# Substitution series for a nanobody against a dinitrogenase cofactor biosynthesis protein

The binder covers a surface formed by the target's C-terminal helix, the tail beyond it, and neighbouring strands and loops. The target is a dinitrogenase iron-molybdenum cofactor biosynthesis domain-containing protein from Nautiliaceae, and the binder is a 126-residue nanobody. All structures and binding effects described here are computed predictions, not measurements.

Target sequence: MKIVITSNGEFIGSKFCPHFEECKYLIVYDTKTKLYGARKSPSFNTKNILTLTKFLKQIYIKNIITGKKINDKFFKVFIPTKKDITVEEAIIDFLESYNF

Starting binder: QVQLVESGGGLVQPGGSLRLSCVASGFTKSESTSAAMGWFRQAPGKEREGLSRIFLRRGGRTSYSDSVKGRFTISRDNAKNTVYLQMNSLKPEDTAVYYCARLDYFFSPGEPYDYWGQGTQVTVSS

Predicted starting complex, target first:
């Protein structure tokens, strides 16, 4: 399963960004390979939510960790209970909420 | 150098209880925020099934499969580097080899694998 996490930086140690379309980076984490990559968010300059949601649909990523709900049935959004955390902490919080 | 050793298996009657232990040694990352210890089982002719896990970070949560929720309890003793599985209300369908595992959720080039114990047999039979 691939998950996108909105981030202020390129690493899992970077600060989680709760602002979906305004984040600078997207971290893509794969639960099967346990690998991650980063890319600059396509919506960072424009702050256009449709730019980001269209991009995520094109790459078939349904699972998002960010700070707000997204009004689109395609996505499953996890909102961490704390926002002052790293991307790594946000991923683990998600995994702890995921039933075994 | 890293080892996981299960113990506490055996023969038990339906409705009985067992406590499995898993002793971990050789880990330098035993306090990793990104790792969990888990219990799995495999019955003959079936795929390996995940049962329970506990995250190793401070305040780490536990989770259970629906097949064992309410009957099985995972716990840990950090002083002994040991994880337990308390199994209550055992049924014949719980008969399997039980494995403990250390699950790392982020890839590490020096340790690219999950670690598995050798297993302990549990048999629930009249």
């Amino acid at each position: 399963m691939k998950i996108v996490i909105t981030s202020n930086g390129e690493f899992i140690g970077s600060k989680f960004c709760p602002h979906f379309e305004e984040c600078k980076y997207l971290i893509v984490y794969d639960t099967k390979t346990k690998l991650y990559g980063a890319r600059k968010s396509p919506s960072f300059n424009t702050k256009n939510i449709l730019t980001l949601t269209k991009f995520l649909k094109q790459i078939y990523i349904k699972n998002i960790i960010t700070g707000k709900k997204i009004n689109d049935k395609f996505f499953k959004v996890f909102i961490p209970t704390k926002k002052d955390i790293t991307v790594e902490e946000a991923i683990i919080d998600f995994l702890e909420s995921y039933n075994f | 150098q890293v080892q996981l050793v299960e113990s506490g298996g055996g023969l038990v009657q339906p409705g009985g209880s067992l406590r499995l232990s898993c002793v971990a040694s050789g880990f330098t990352k035993s306090e990793s925020t990104s790792a969990a210890m888990g219990w799995f089982r495999q019955a003959p002719g079936k795929e390996r099934e995940g049962l329970s896990r506990i995250f190793l970070r401070r305040g780490g949560r536990t989770s259970y499969s629906d097949s064992v929720k309410g009957r099985f309890t995972i716990s840990r003793d950090n002083a002994k580097n040991t994880v337990y599985l308390q199994m209550n209300s055992l049924k014949p369908e719980d008969t399997a080899v039980y494995y403990c595992a250390r699950l790392d959720y982020f890839f590490s080039p020096g340790e690219p694998y999950d670690y598995w114990g050798q297993g302990t047999q549990v048999t629930v039979s009249s």

Numbering is sequential along each chain and follows no antibody scheme. The target helix presents hydrophobic Ile91, Ile92 and Leu95 among acidic Glu88, Glu89, Asp93 and Glu96, while the strands supply Tyr29, Lys34 and Leu35. All three of the binder's recognition loops, CDR1 to CDR3, reach this surface. Each round makes one substitution in the incumbent, the best design so far, and is judged against it.

Round 1. The binder is altered by lysine in place of Phe107, in CDR3, and its predicted grip on the target tightens. Lysine keeps the backbone-to-backbone hydrogen bond and the packing with target Lys34 but gives up contact with target Leu35. These contacts do not explain the gain, though they suggest that the aromatic ring is dispensable. The variant becomes the incumbent.

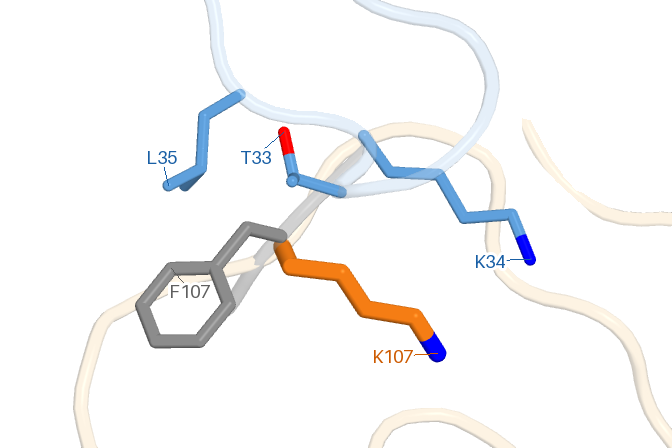
Lysine (orange) in place of binder Phe107 (gray), with target Thr33, Lys34 and Leu35 (blue). Throughout, dashed lines are the polar contacts of just the one model drawn; a bond that most other predictions lack is treated as absent in the text.

Round 2. Serine in place of Arg53, in CDR2, is flagged for a large predicted affinity loss. The arginine hydrogen-bonds to the backbone of target Leu95 and rests against target Phe100, whereas the variant cannot be placed reliably on the target. Serine is probably too short to do either job.

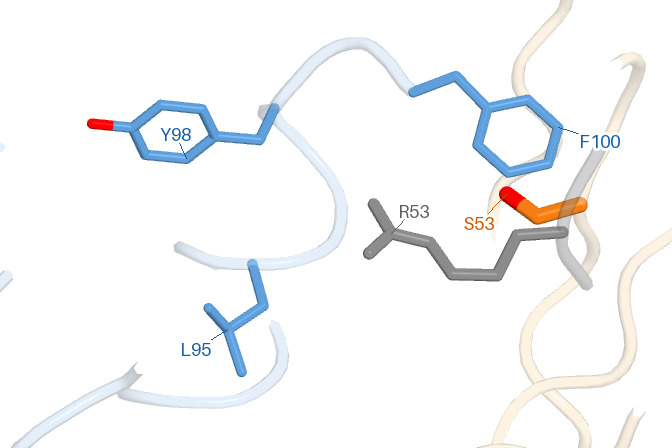
Serine in place of binder Arg53, with target Leu95, Tyr98 and Phe100.

Round 3. In short, glutamate in place of Tyr105, in CDR3, is expected to bind far worse. The tyrosine lies against target Lys34 and Leu95, and its backbone hydrogen-bonds to target Tyr29. No dependable bound arrangement emerges for the variant, plausibly because a carboxylate is costly to bury beside a leucine.

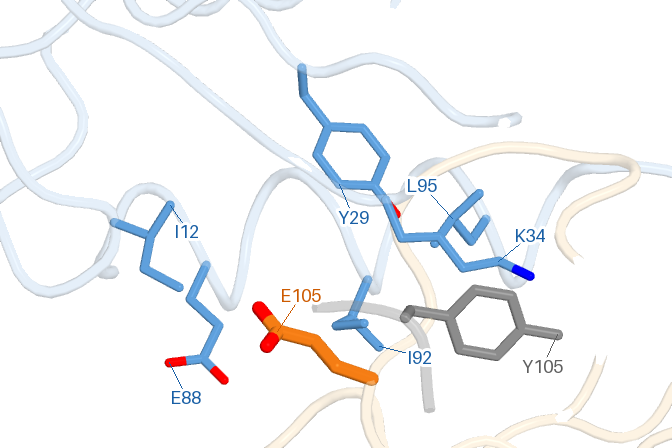
Glutamate in place of binder Tyr105, overlaid on the earlier design's pose, with target Tyr29, Lys34 and Leu95.

Round 4. With alanine in place of Arg57, in CDR2, the modelled grip loosens sharply. The arginine touches target Ile92 and, in the incumbent, forms salt bridges with target Asp93 and Glu96. The variant's position is uncertain, and a methyl group presumably has neither the reach nor the charge for this acidic patch.

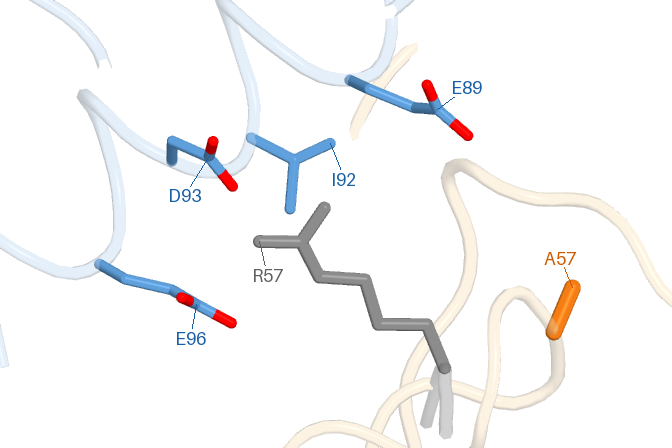
Alanine in place of binder Arg57, with target Ile92, Asp93 and Glu96.

Round 5. Aspartate in place of Tyr105 draws a flag for a large loss of computed affinity. The ring that meets target Lys34 and Leu95 is removed, and again no convincing complex results. Both acids fare poorly despite the nearby lysine, which suggests that nonpolar packing matters more here than charge pairing.

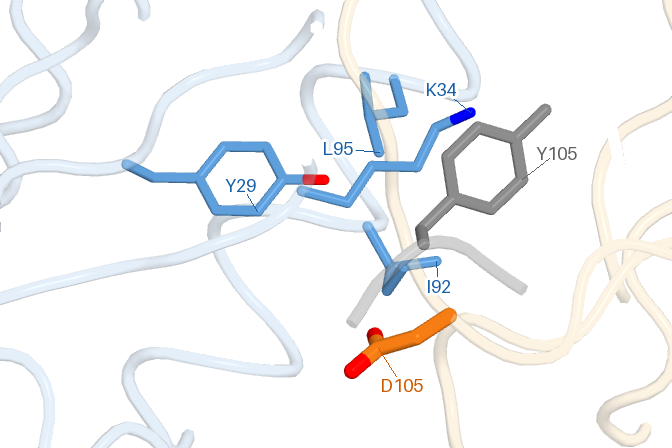
Aspartate in place of binder Tyr105, overlaid on the earlier design's pose, with target Tyr29, Lys34 and Leu95.

Round 6. The short verdict on leucine in place of Lys29, in CDR1, is better predicted binding. Neither side chain makes lasting contact with the target, so the interface offers no direct explanation. Leu29 joins Lys107 in the incumbent.

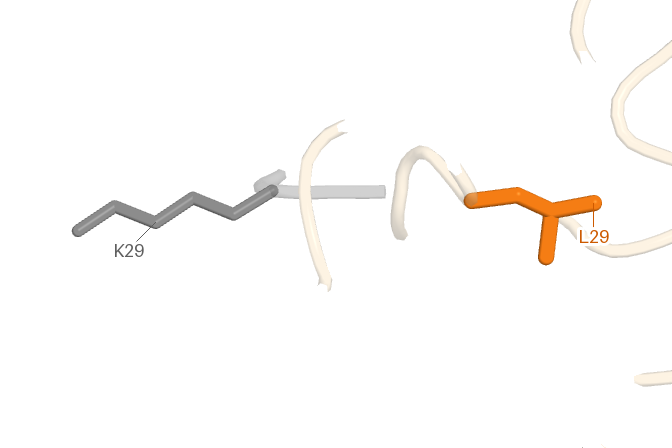
Leucine in place of binder Lys29, with the old binder overlaid on the new pose and no target residue near enough to draw.

Round 7. The binder receives tyrosine in place of Arg57, and its predicted hold is greatly weakened. The variant has no trustworthy placement. A ring could in principle cover target Ile92, but it cannot reproduce the arginine's salt bridges with target Asp93 and Glu96.

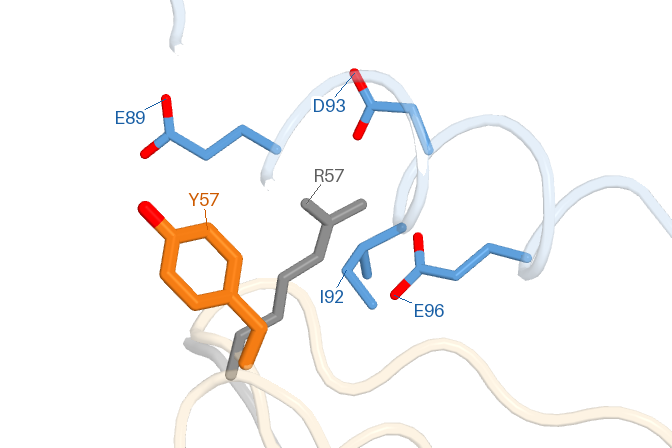
Tyrosine in place of binder Arg57, overlaid on the earlier design's pose, with target Ile92, Asp93 and Glu96.

Round 8. The flag on isoleucine in place of Arg57 is a steep fall in predicted affinity. The bound arrangement is again unresolved. Isoleucine offers hydrophobic surface to target Ile92 but nothing to the two acids that pair with the arginine, which may account for the loss.

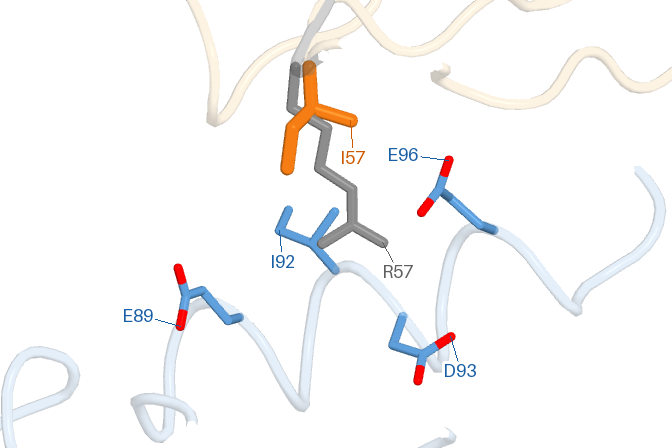
Isoleucine in place of binder Arg57, with target Ile92, Asp93 and Glu96.

Round 9. Put briefly, valine in place of Ser34, in CDR1, gives far worse modelled binding. Serine's hydrogen bond to target Glu88 is replaced by simple packing, and binder Phe106 loses contact with target Ile92. Binder Asp104 gains a backbone hydrogen bond to target Lys34 and binder Lys107 reaches target Leu35, but these do not compensate. The branched side chain may crowd the helix.

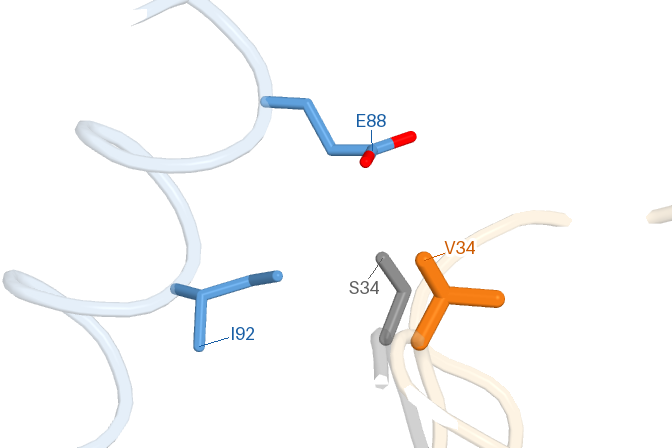
Valine in place of binder Ser34, with target Glu88 and Ile92.

Round 10. Altered by asparagine in place of Arg53, the binder has a much looser computed grip. Contact with target Phe100 survives, but the incumbent's hydrogen bonds to the target backbone at Leu95 and Tyr98 do not, probably because asparagine is too short. Binder Phe55 also leaves target Ile92, and binder Arg61 rearranges its hydrogen bonding with target Glu96.

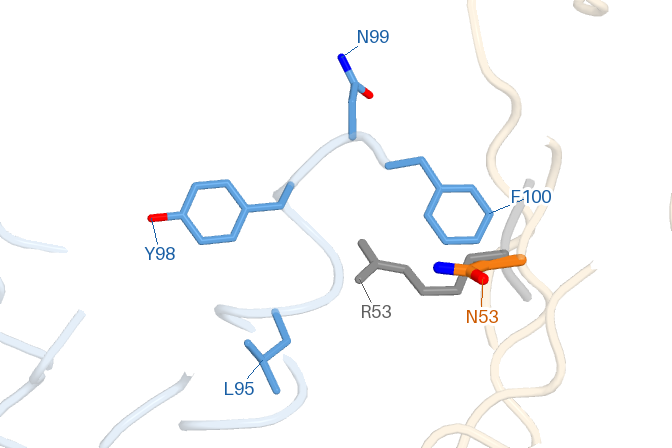
Asparagine in place of binder Arg53, with target Leu95, Tyr98 and Phe100.

Round 11. Glutamine in place of Arg53 is flagged for a predicted affinity loss. It too touches target Phe100 while missing both hydrogen bonds to the target backbone. The penalty is smaller than with asparagine, perhaps because the other contacts stay intact.

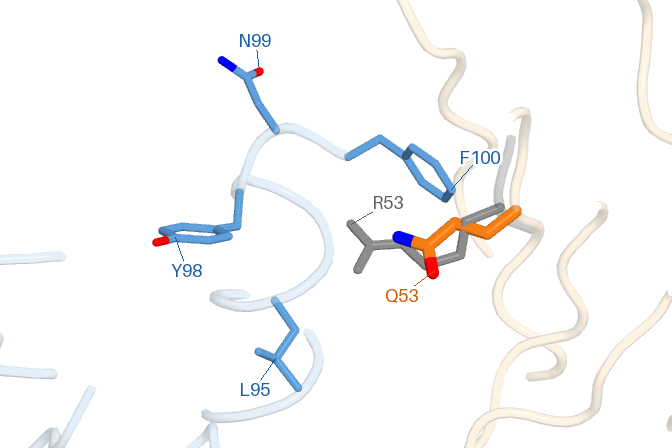
Glutamine in place of binder Arg53, with target Leu95, Tyr98 and Phe100.

Round 12. In short, valine in place of Ser108, in CDR3, is expected to bind better. Serine only grazes target Leu35, and valine has no persistent target contact. Elsewhere, binder Ser34 gains packing against target Glu88 and Ile92, and binder Lys107 against target Leu35, so the benefit may come indirectly from how the binder sits. Val108 is carried forward.

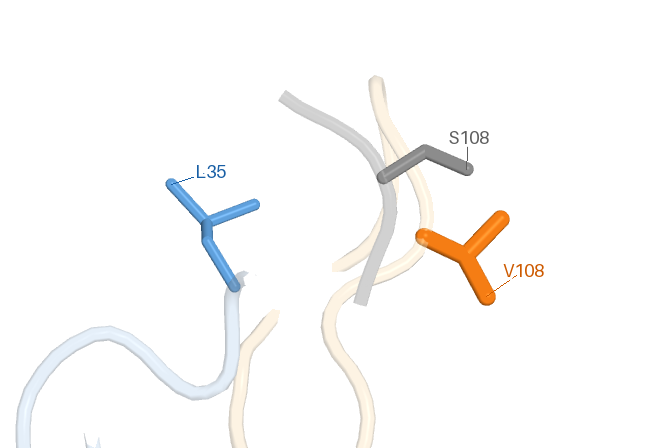
Valine in place of binder Ser108, with target Leu35.

Round 13. The binder takes leucine in place of Tyr105, and its predicted grip loosens. Leucine keeps the backbone hydrogen bond to target Tyr29 and the contact with target Leu95, and adds one with Ile92. However, binder Ser34 loses its packing against target Glu88 and Ile92, as does binder Arg57 against target Asp93. The loss is milder than with either acid, consistent with a nonpolar side chain partly standing in for the ring.

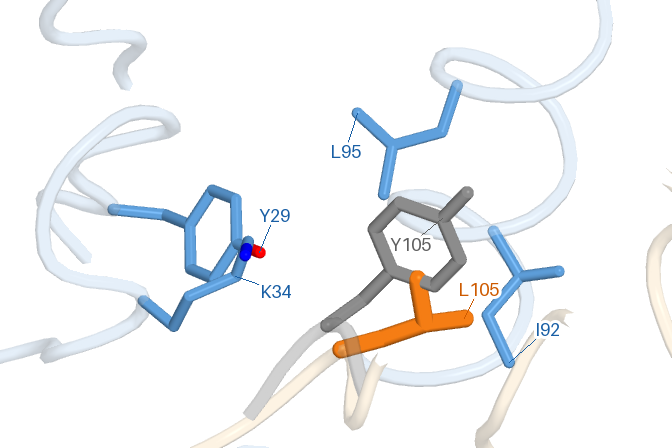
Leucine in place of binder Tyr105, with target Tyr29, Ile92 and Leu95.

Round 14. Leucine in place of Arg57 draws a flag for a large drop in modelled affinity. It still meets target Ile92 but forfeits both salt bridges. Binder Ser34 also loses its packing, and binder Arg53 its hydrogen bond to target Tyr98. New salt bridges from binder Arg58 to target Glu89 and Asp93 do not rescue the design, suggesting that the placement of the charge matters.

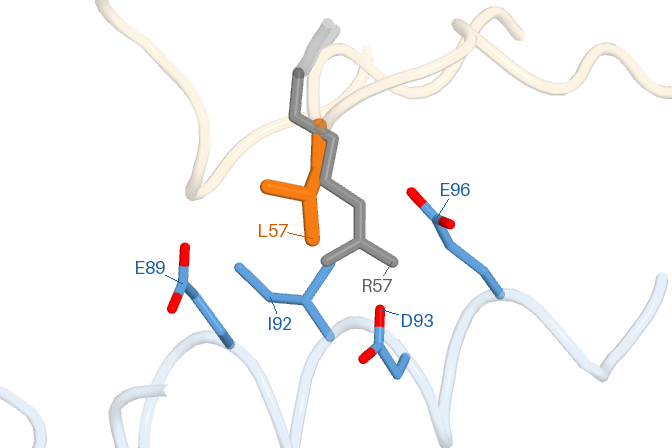
Leucine in place of binder Arg57, with target Glu89, Ile92, Asp93 and Glu96.

Round 15. The short verdict on glutamine in place of Arg57 is far worse predicted binding. Glutamine lies against target Ile92 and Glu96 and hydrogen-bonds to the latter, while binder Ser34 loses packing against target Glu88. A neutral hydrogen bond appears to be a poor replacement for two salt bridges.

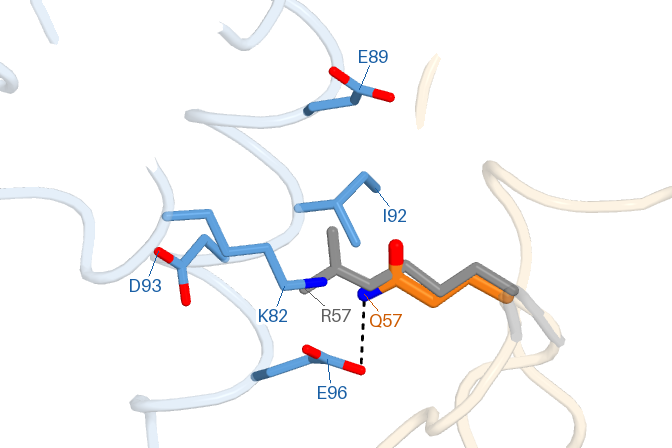
Glutamine in place of binder Arg57, with target Ile92, Asp93 and Glu96.

Round 16. With glycine in place of Ser34, the computed grip stays about as it was. Serine hydrogen-bonds to target Glu88 and packs against it and Ile92, whereas glycine only brushes both. Taken with the valine result, this suggests that small size matters more than the hydrogen bond. The incumbent keeps serine.

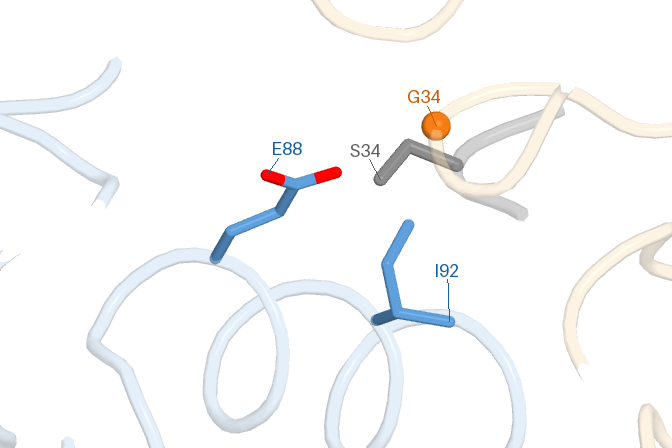
Glycine in place of binder Ser34, with target Glu88 and Ile92.

Round 17. The flag on leucine in place of Arg53 is a large predicted affinity loss. Leucine retains contact with target Phe100, but its side chain cannot hydrogen-bond to the backbone of target Tyr98. Binder Ser34 loses its packing and binder Phe55 leaves target Ile92, although binder Tyr105 now reaches that residue. Touching Phe100 alone seems insufficient.

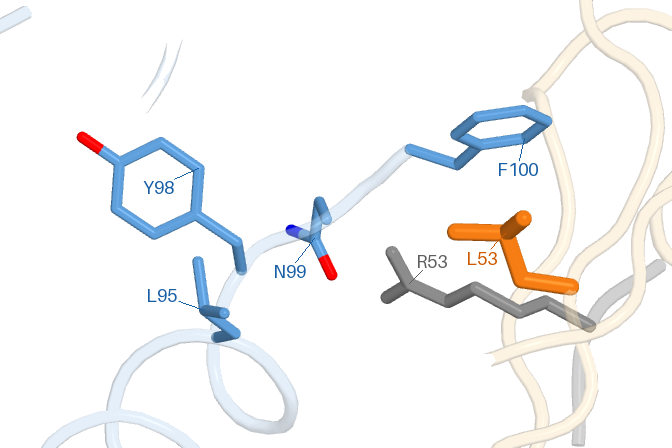
Leucine in place of binder Arg53, with target Leu95, Tyr98 and Phe100.

The best design overall is the incumbent from round 12, which carries Leu29, Lys107 and Val108. It is predicted to bind far better than the starting binder, and its interface is modelled with confidence.

Final binder: QVQLVESGGGLVQPGGSLRLSCVASGFTLSESTSAAMGWFRQAPGKEREGLSRIFLRRGGRTSYSDSVKGRFTISRDNAKNTVYLQMNSLKPEDTAVYYCARLDYFKVPGEPYDYWGQGTQVTVSS

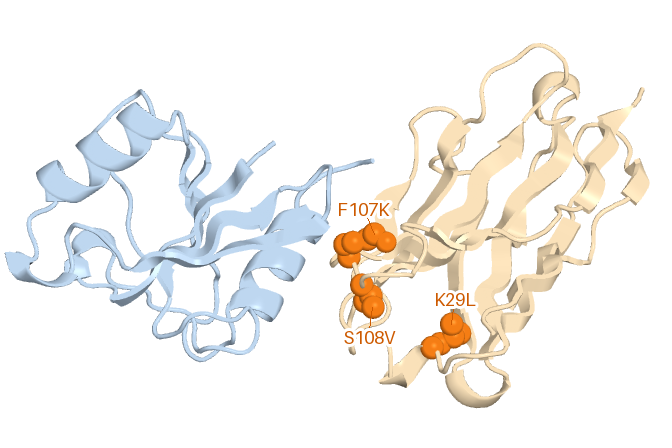
The whole final complex, with the target pale blue, the binder pale orange and the side chains that differ from the start as orange spheres.

The predictions favor a binder with two arginines in CDR2. Arg53 reaches the target backbone near the end of the helix and rests on target Phe100, while Arg57 pairs with target Asp93 and Glu96. Every replacement tried at either position, all of them uncharged, lowers predicted affinity. At binder position 105, beside target Leu95, tyrosine is favored over leucine, and acids are best avoided. Binder position 34 calls for a small residue, accepting serine or glycine but not valine.

Binder Phe55 and Phe106 cover the hydrophobic face of the helix, although no round tests them. At binder position 107, lysine is favored over phenylalanine and preserves the backbone pairing with target Lys34. The predictions also favor leucine at binder position 29 and valine at 108, even though neither is in steady contact with the target.